# Nanobody substitutions against a 5-oxoprolinase subunit B family protein

The target is a 5-oxoprolinase subunit B family protein from Actinomycetes.

Target sequence: MTFAPGAGGVVRRLIGETLAGLDGDGAGAARAAGALVTIPVRYDGPDLAEVARRSGLTAAEVVSRHCAPTYVAEFIGFAPGFAYLGGLDPALRLPRLESPRTRVPAGAVGIAGDYTAVYPRPSPGGWLLLGTTTMTLFDLAEDPPTPLRAGARVRFEAIG

Starting nanobody, numbered sequentially along the chain: EVQLVESGGGLVQAGGSLRLSCAASGFTSGYQVSTWYRQAPGKEREWVAAITPDGIISYADSVKGRFTISRDNSKNTVYLQMNSLKPEDTAVYYCNVLEIEGFDIYEQYWGQGTQVTVSS

Here is the predicted structure of the unmutated complex.
């Protein structure tokens, strides 16, 4: 792994405060300055040991490095609630599985390339799976229906 | 062989504007998300903005209201219009393209970067 990009400091400028209300959901604009979503994760994923091996880390170090950054949801994928979270530790930047799993369960926490993400519902996928969360990431009955909008700040917290 | 070439960087006084371009070549097809990142000396690379093929746009808090990302599909080019520039915007700006199918990232491409320097 060569030197890879990471998140830098943020300087907020409020020049476009009226335009901030036009960034789609006005709640998103109001929360951009400091909102943090903490996702509890049981690090029981089927690929945790392999990620440790490929990165040259222990499993405990993989977990620690996955939890340490504050991630940013850079964009939302095809399914609501599937946010591509940037800021992954360079040591964990490993390619996806060549042959995707036919079914990854809801709540699976994975890494692929420069990103980490949580599956909001079952689907096929080739992300390397580190663990699971029971946190609901998309629910139409909620307002907003997902805490993981573009620009959201996210941390993972290991649970027992 | 996909290539991304950034251009449009330079030296500008605070309050000024620049327009960055990221010209892509060698793509076949697919769902391509374009992202701008920047990196100041001695700092970690910072996400700036993203645009999906569906036209969904997102910005980092530090640039909202000042920067605009856009795409011209006829030229395979993504732009970053940077207005009201500040000295803290000084950085090398990198274009990044992700090829996605389903949820999976199949490829990621980086440009070489273009320097933006904002003098006070």
């Amino acid at each position: 792994m060569t030197f890879a990009p990471g998140a830098g400091g943020v300087v907020r400028r409020l020049i476009g405060e009226t335009l901030a209300g036009l960034d789609g959901d006005g709640a998103g604009a109001a929360r951009a300055a400091g909102a943090l979503v903490t996702i509890p994760v049981r690090y029981d994923g089927p690929d945790l040991a392999e990620v440790a091996r490929r990165s040259g880390l222990t499993a405990a170090e993989v977990v620690s490095r996955h939890c340490a950054p504050t991630y940013v949801a850079e964009f939302i994928g095809f399914a609501p609630g599937f946010a591509y979270l940037g800021g992954l530790d360079p040591a964990l930047r490993l390619p996806r599985l060549e042959s995707p799993r036919t079914r990854v369960p809801a709540g699976a926490v994975g890494i692929a390339g420069d990103y980490t993400a949580v599956y909001p519902r079952p689907s096929p996928g080739g992300w390397l799976l580190l663990g699971t969360t029971t946190m609901t990431l998309f629910d139409l009955a909620e307002d907003p229906p997902t805490p993981l909008r573009a620009g959201a700040r996210v941390r993972f917290e290991a649970i027992g | 062989e996909v290539q991304l070439v950034e251009s449009g960087g330079g030296l500008v006084q605070a309050g000024g504007s620049l327009r960055l371009s990221c010209a892509a070549s060698g793509f076949t097809s697919g769902y391509q998300v374009s992202t701008w990142y920047r990196q100041a000396p001695g700092k970690e690379r910072e996400w700036v903005a993203a645009i999906t093929p569906d036209g969904i746009i997102s910005y980092a808090d530090s640039v909202k209201g000042r920067f605009t990302i856009s795409r011209d599909n006829s030229k395979n080019t993504v732009y970053l219009q940077m207005n009201s520039l500040k000295p803290e915007d000084t950085a090398v700006y990198y274009c990044n393209v992700l090829e996605i199918e389903g949820f999976d990232i199949y490829e990621q491409y980086w440009g070489q970067g273009t320097q933006v320097t904002v003098s006070s």

Every structure and binding change here is a computational prediction, not an experimental observation.

## Step 1: V33M

With V33M in place, the binder is predicted to hold the target more loosely. In CDR1, V33 rests against the target's F75, and methionine keeps that contact. The pose shifts, bringing the binder's A50 against F75 and its F103 against the target's P120, but these gains bring no net benefit. A compact valine may suit this spot better than a long, flexible chain. The starting design remains the incumbent, the best so far.

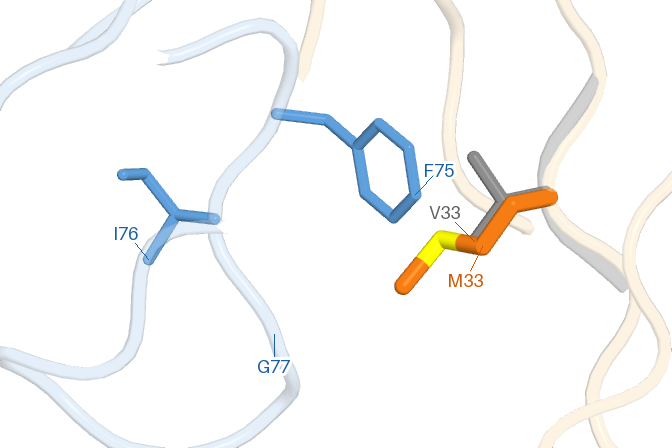
V33M near target F75, I76 and G77, with the old side chain in gray, the new one in orange and target residues in blue. These views use one predicted model apiece and draw its polar contacts as dashes; the text follows the consensus of the predictions, so the two can differ.

## Step 2: S58W

The computed verdict on S58W is strongly detrimental. The CDR2 serine hydrogen-bonds to the backbone of the target's E74, on a strand. Tryptophan ends up in a different pose, bonding to the backbone of the target's R12 and lying against I15 and L19. The bulky ring probably cannot fit where serine sits, and its new partners are a poor trade. S58 stays.

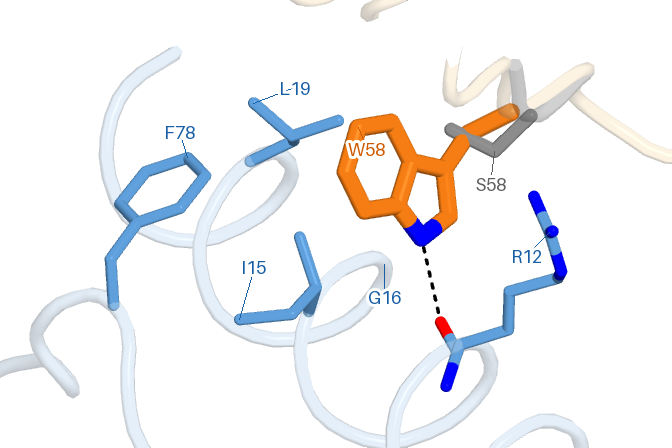
S58W with target R12, I15, G16, L19 and F78, the old binder overlaid on the new pose.

## Step 3: A50K

The A50K variant's affinity is estimated to be far below the incumbent's. A50, in CDR2, only grazes the target's E74 and F75. Lysine might look like a partner for that glutamate, but the variant has no reliable docking arrangement. A long, charged chain may simply be too much for the space beside F75, and alanine is kept.

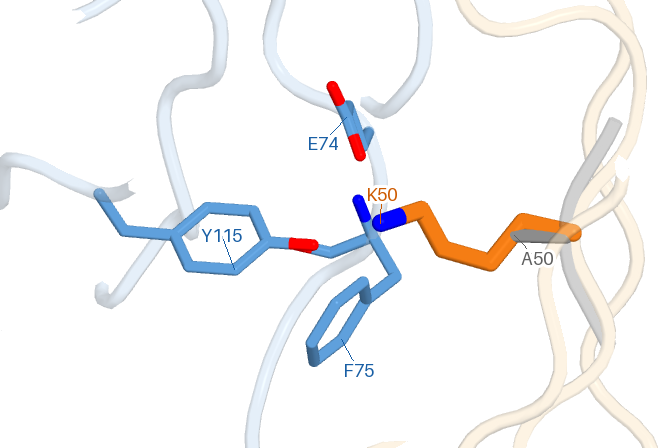
A50K, overlaid on the earlier pose, beside target E74, F75 and Y115.

## Step 4: L98W and I105V

Together, L98W and I105V appear highly unfavorable to predicted binding. Both lie in CDR3, where L98 sits against the target's F75 and Y115. I105 nestles among the target's Y84, Y115 and W127, and its backbone hydrogen-bonds to R96. The variant finds no dependable pose. Tryptophan could crowd one aromatic patch while valine loosens the fit in the other, but their effects cannot be separated. Neither is retained.

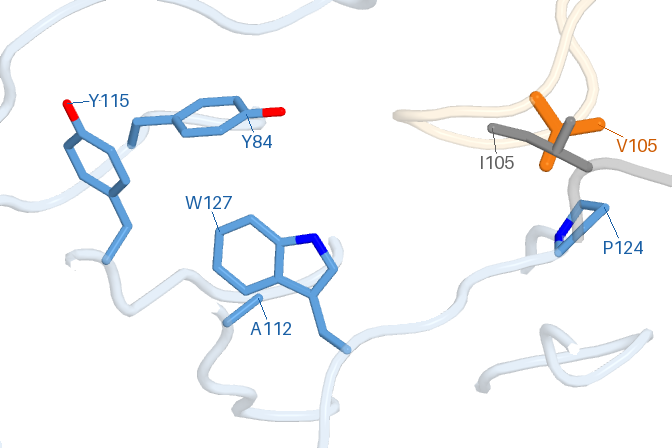
I105V among target Y84, A112, Y115, P124 and W127.

## Step 5: T35P and Q108L

Once T35P and Q108L are introduced, the binder is expected to bind much more weakly. T35 in CDR1 has no lasting contact with the target, while Q108 in CDR3 hydrogen-bonds to the target's D114. No convincing complex emerges. Proline could distort the nanobody's backbone, and leucine cannot make the side-chain hydrogen bond, so either might be responsible. The incumbent stands.

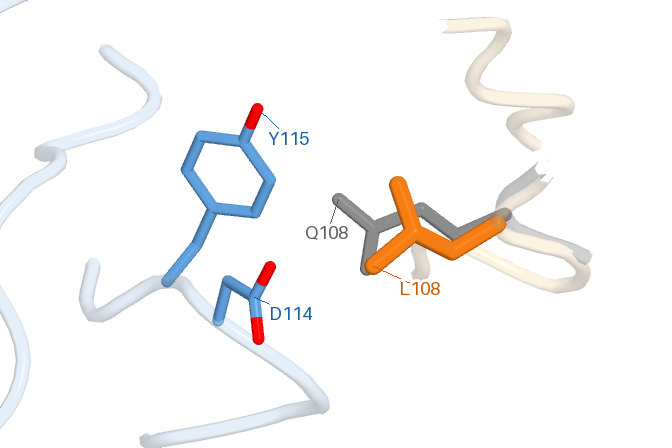
Q108L, overlaid on the earlier pose, near target D114 and Y115.

## Step 6: V33K and F103V

For V33K with F103V, the modelled verdict is severely detrimental. V33 normally touches the target's F75. F103, in CDR3, fits against the target's A79, F82, Y119 and S123, with backbone hydrogen bonds to Y84 and W127. The variant's placement is uncertain. Putting a charge beside F75 and removing a well-surrounded ring are both plausible costs, though this step isolates neither. Both substitutions are dropped.

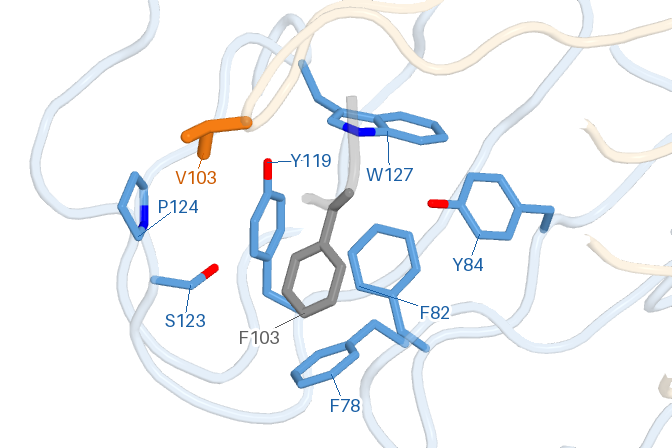
F103V, overlaid on the earlier pose, with target F78, F82, Y84, Y119, S123, P124 and W127.

## Step 7: Q108L

With Q108L alone, estimated affinity falls far below the incumbent's. Again there is no trustworthy pose, so this substitution is enough to account for step 5, leaving the effect of T35P unknown. Glutamine's amide can donate a hydrogen bond to the target's D114, whereas leucine offers that acidic residue only hydrocarbon. The polar link looks important, and Q108 stays.

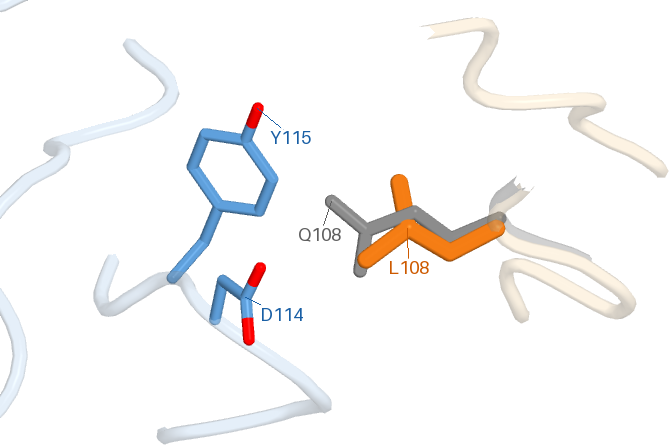
The single substitution Q108L, overlaid on the earlier pose, beside target D114 and Y115.

## Step 8: I105P

Placed in the incumbent, I105P seems favorable to predicted binding. Proline keeps isoleucine's contact with the target's W127 and adds A112, while giving up Y84, Y115 and the backbone hydrogen bond to R96. As the pose shifts, the binder's F103 leaves the target's Y119, and its R45 approaches the like-charged R93 of the target.

These contacts do not explain the gain. One possibility is that proline stiffens CDR3 in a useful shape while its ring sits comfortably against tryptophan. I105P is carried forward.

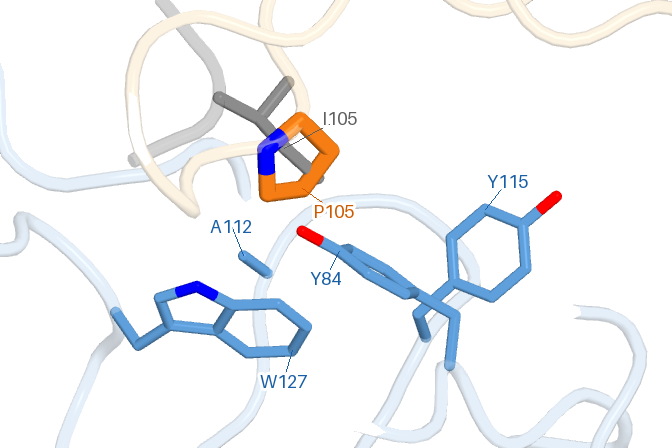
I105P with target Y84, A112, Y115 and W127.

## Step 9: S34G

After S34G, the binder is predicted to bind about as before. Neither serine nor glycine makes a persistent target contact from this CDR1 position, which fits the neutral result even though the pose moves. The incumbent keeps S34.

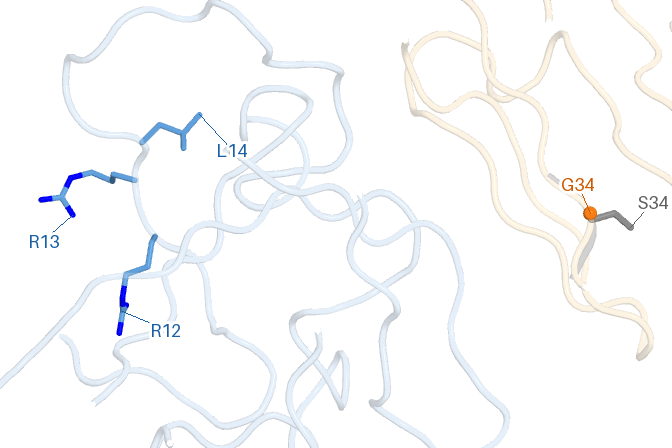
S34G shown with target R12, R13 and L14.

## Step 10: Y106R

The computed verdict on Y106R is beneficial. The CDR3 tyrosine lies against the target's R96, whereas arginine only brushes it. Bringing one positive side chain near another is no obvious advantage, so the benefit may be indirect: the pose shifts, and the binder's P105 now reaches the target's Y115. Y106R joins I105P in the incumbent.

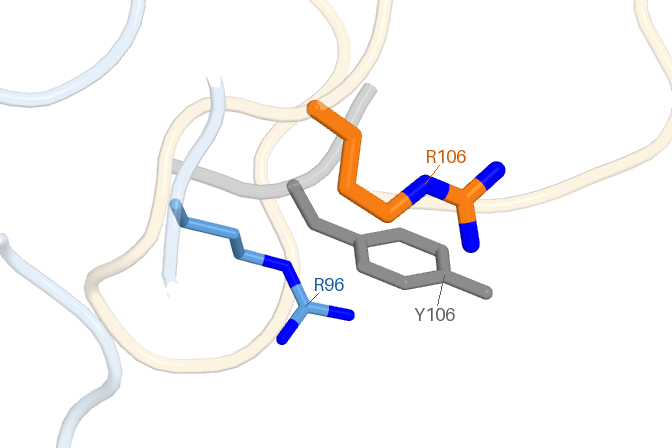
Y106R beside target R96.

## Step 11: L98F

The L98F variant's affinity is estimated to be much lower than the incumbent's. Phenylalanine touches the same target residues as leucine, F75 and Y115, but the pose changes slightly or more around it. The binder's S58 meets the target's A150, and P105 loses Y115. A larger, rigid ring may disturb the neighboring packing, a reading that also fits the tryptophan in step 4. Aromatic surroundings do not necessarily call for an aromatic partner, and L98 stays.

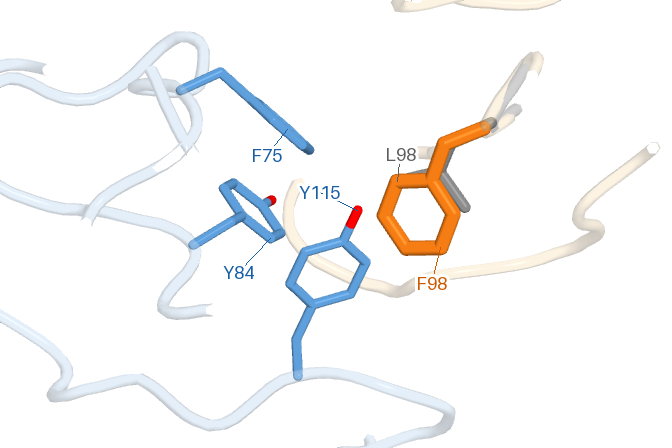
L98F with target F75, Y84 and Y115, the old binder overlaid on the new pose.

## Step 12: Y31N and A50S

Added to the incumbent, Y31N and A50S appear to favor predicted binding. In CDR1, Y31 only skims the target's F78, and asparagine makes no stable contact. At position 50, serine turns alanine's marginal touch into packing against the target's F75, while the binder's I100 loses its hold on that ring.

Serine may be a small enough addition to fit where lysine apparently cannot. Still, the gain belongs to the pair, since neither is tested alone. Both are carried forward.

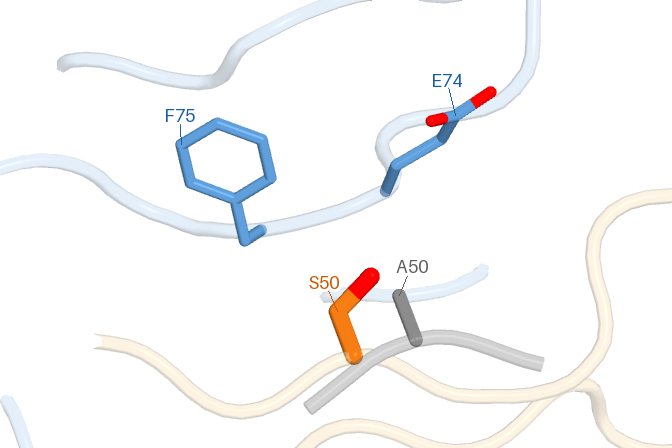
A50S beside target E74 and F75.

## Step 13: G102R and R106P

Once G102R and R106P are made, the binder is expected to bind far more loosely. G102 in CDR3 has only a glancing contact with the target's F78. In the current incumbent, R106 lies against the target's R96 despite their shared charge. The variant settles into no credible pose. Replacing a flexible glycine and placing a second proline directly after P105 could each misshape the loop. The cause remains unresolved, and neither is kept.

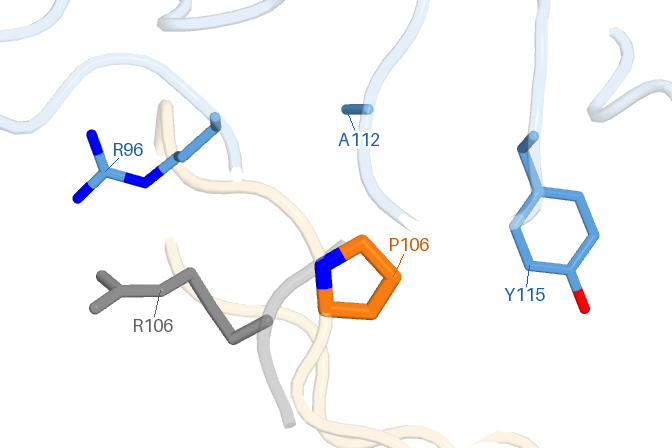
R106P, overlaid on the earlier pose, with target R96, A112 and Y115.

## Step 14: I56Q

For I56Q, the modelled verdict is inconsequential. I56 in CDR2 has no steady partner, while glutamine touches the target's I76 and hydrogen-bonds to its backbone. Meanwhile, the binder's I100 regains the target's F75 and S50 loses it. The new bond may do little more than replace bonds to water, a reminder that added contacts need not add predicted affinity. The incumbent keeps I56.

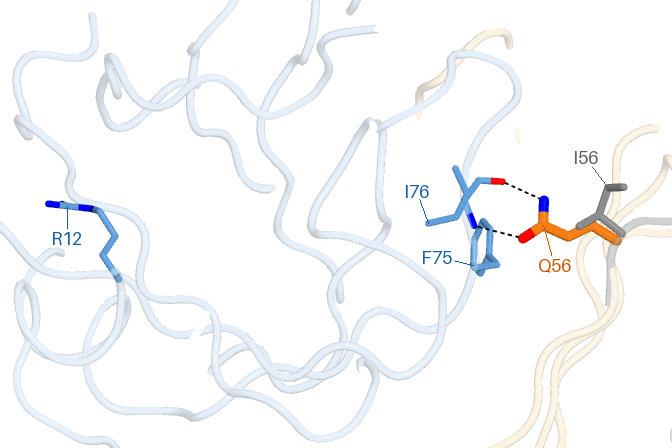
I56Q with target R12, F75 and I76.

## Step 15: L98Y and G102Q

With L98Y and G102Q, estimated affinity is far lower than the incumbent's. Tyrosine keeps leucine's contact with the target's Y115 but leaves F75, instead touching D114 and hydrogen-bonding to its backbone. Q102 finds no regular partner, where glycine grazes the target's F78. The binder's E101 also loses its salt bridge to the target's R96, and P105 separates from Y84 and Y115.

The loss of Y115 packing echoes L98F and suggests that rings at position 98 unsettle CDR3, although G102Q may contribute. Both are discarded.

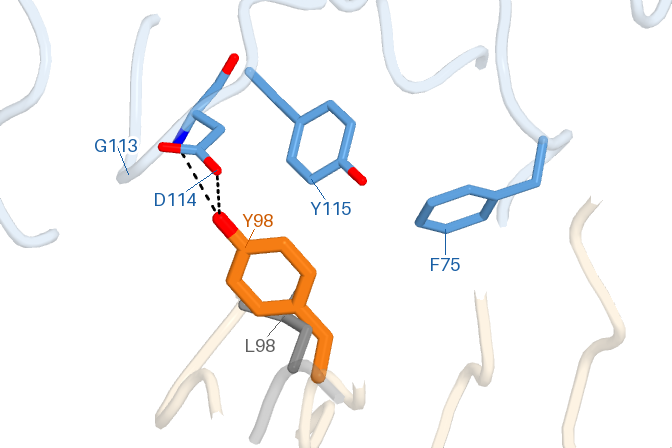
L98Y with target F75, G113, D114 and Y115.

## The final design

The best design is the incumbent from step 12, carrying Y31N, A50S, I105P and Y106R. It is predicted to bind far better than the starting nanobody, with a confidently modelled interface.

Final sequence: EVQLVESGGGLVQAGGSLRLSCAASGFTSGNQVSTWYRQAPGKEREWVASITPDGIISYADSVKGRFTISRDNSKNTVYLQMNSLKPEDTAVYYCNVLEIEGFDPREQYWGQGTQVTVSS

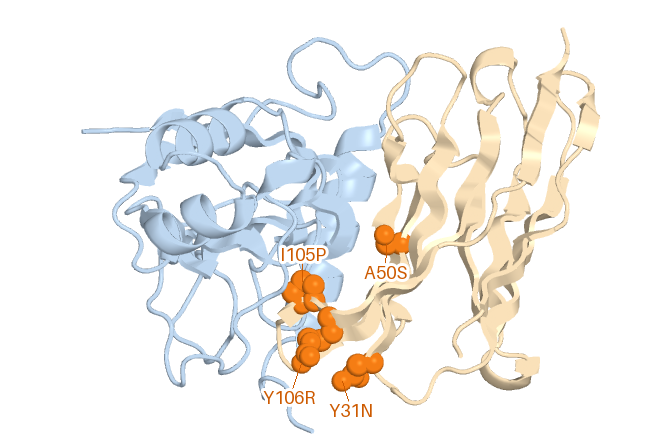
The final complex, with the target in pale blue, the binder in pale orange and side chains that differ from the start as orange spheres.

## What this target wants from a binder

The predictions favor modest side chains around the target's F75 and Y115: valine at binder position 33, a small residue such as serine at 50, and leucine at 98. The binder's T52 also touches F75, while P53 and I100 meet F78. Framework residues add support, though no step tests them: Y37 hydrogen-bonds to the target's E74 and Y115, W47 covers V72, E74 and G151, and D61 pairs with R149.

CDR3 carries much of the modelled interface. F103 sets its ring against the target's A79, F82 and S123, and proline is favored at 105, where it ends up among Y84, A112, Y115 and W127. The binder's acidic E101 and D104 form salt bridges with the target's R96, beside which arginine at 106 fares better than tyrosine. Position 108 favors a hydrogen-bond donor such as glutamine for the target's D114.

The predictions argue against aromatic rings at binder position 98, methionine at 33, lysine at 50, tryptophan at 58 and leucine at 108. Keeping G102 and F103 is prudent, though their replacements fare poorly only in combinations. The substitutions tried at 34 and 56 make little difference. Overall, the predictions favor a close fit to the target's aromatic residues, with the polar links preserved, over added bulk.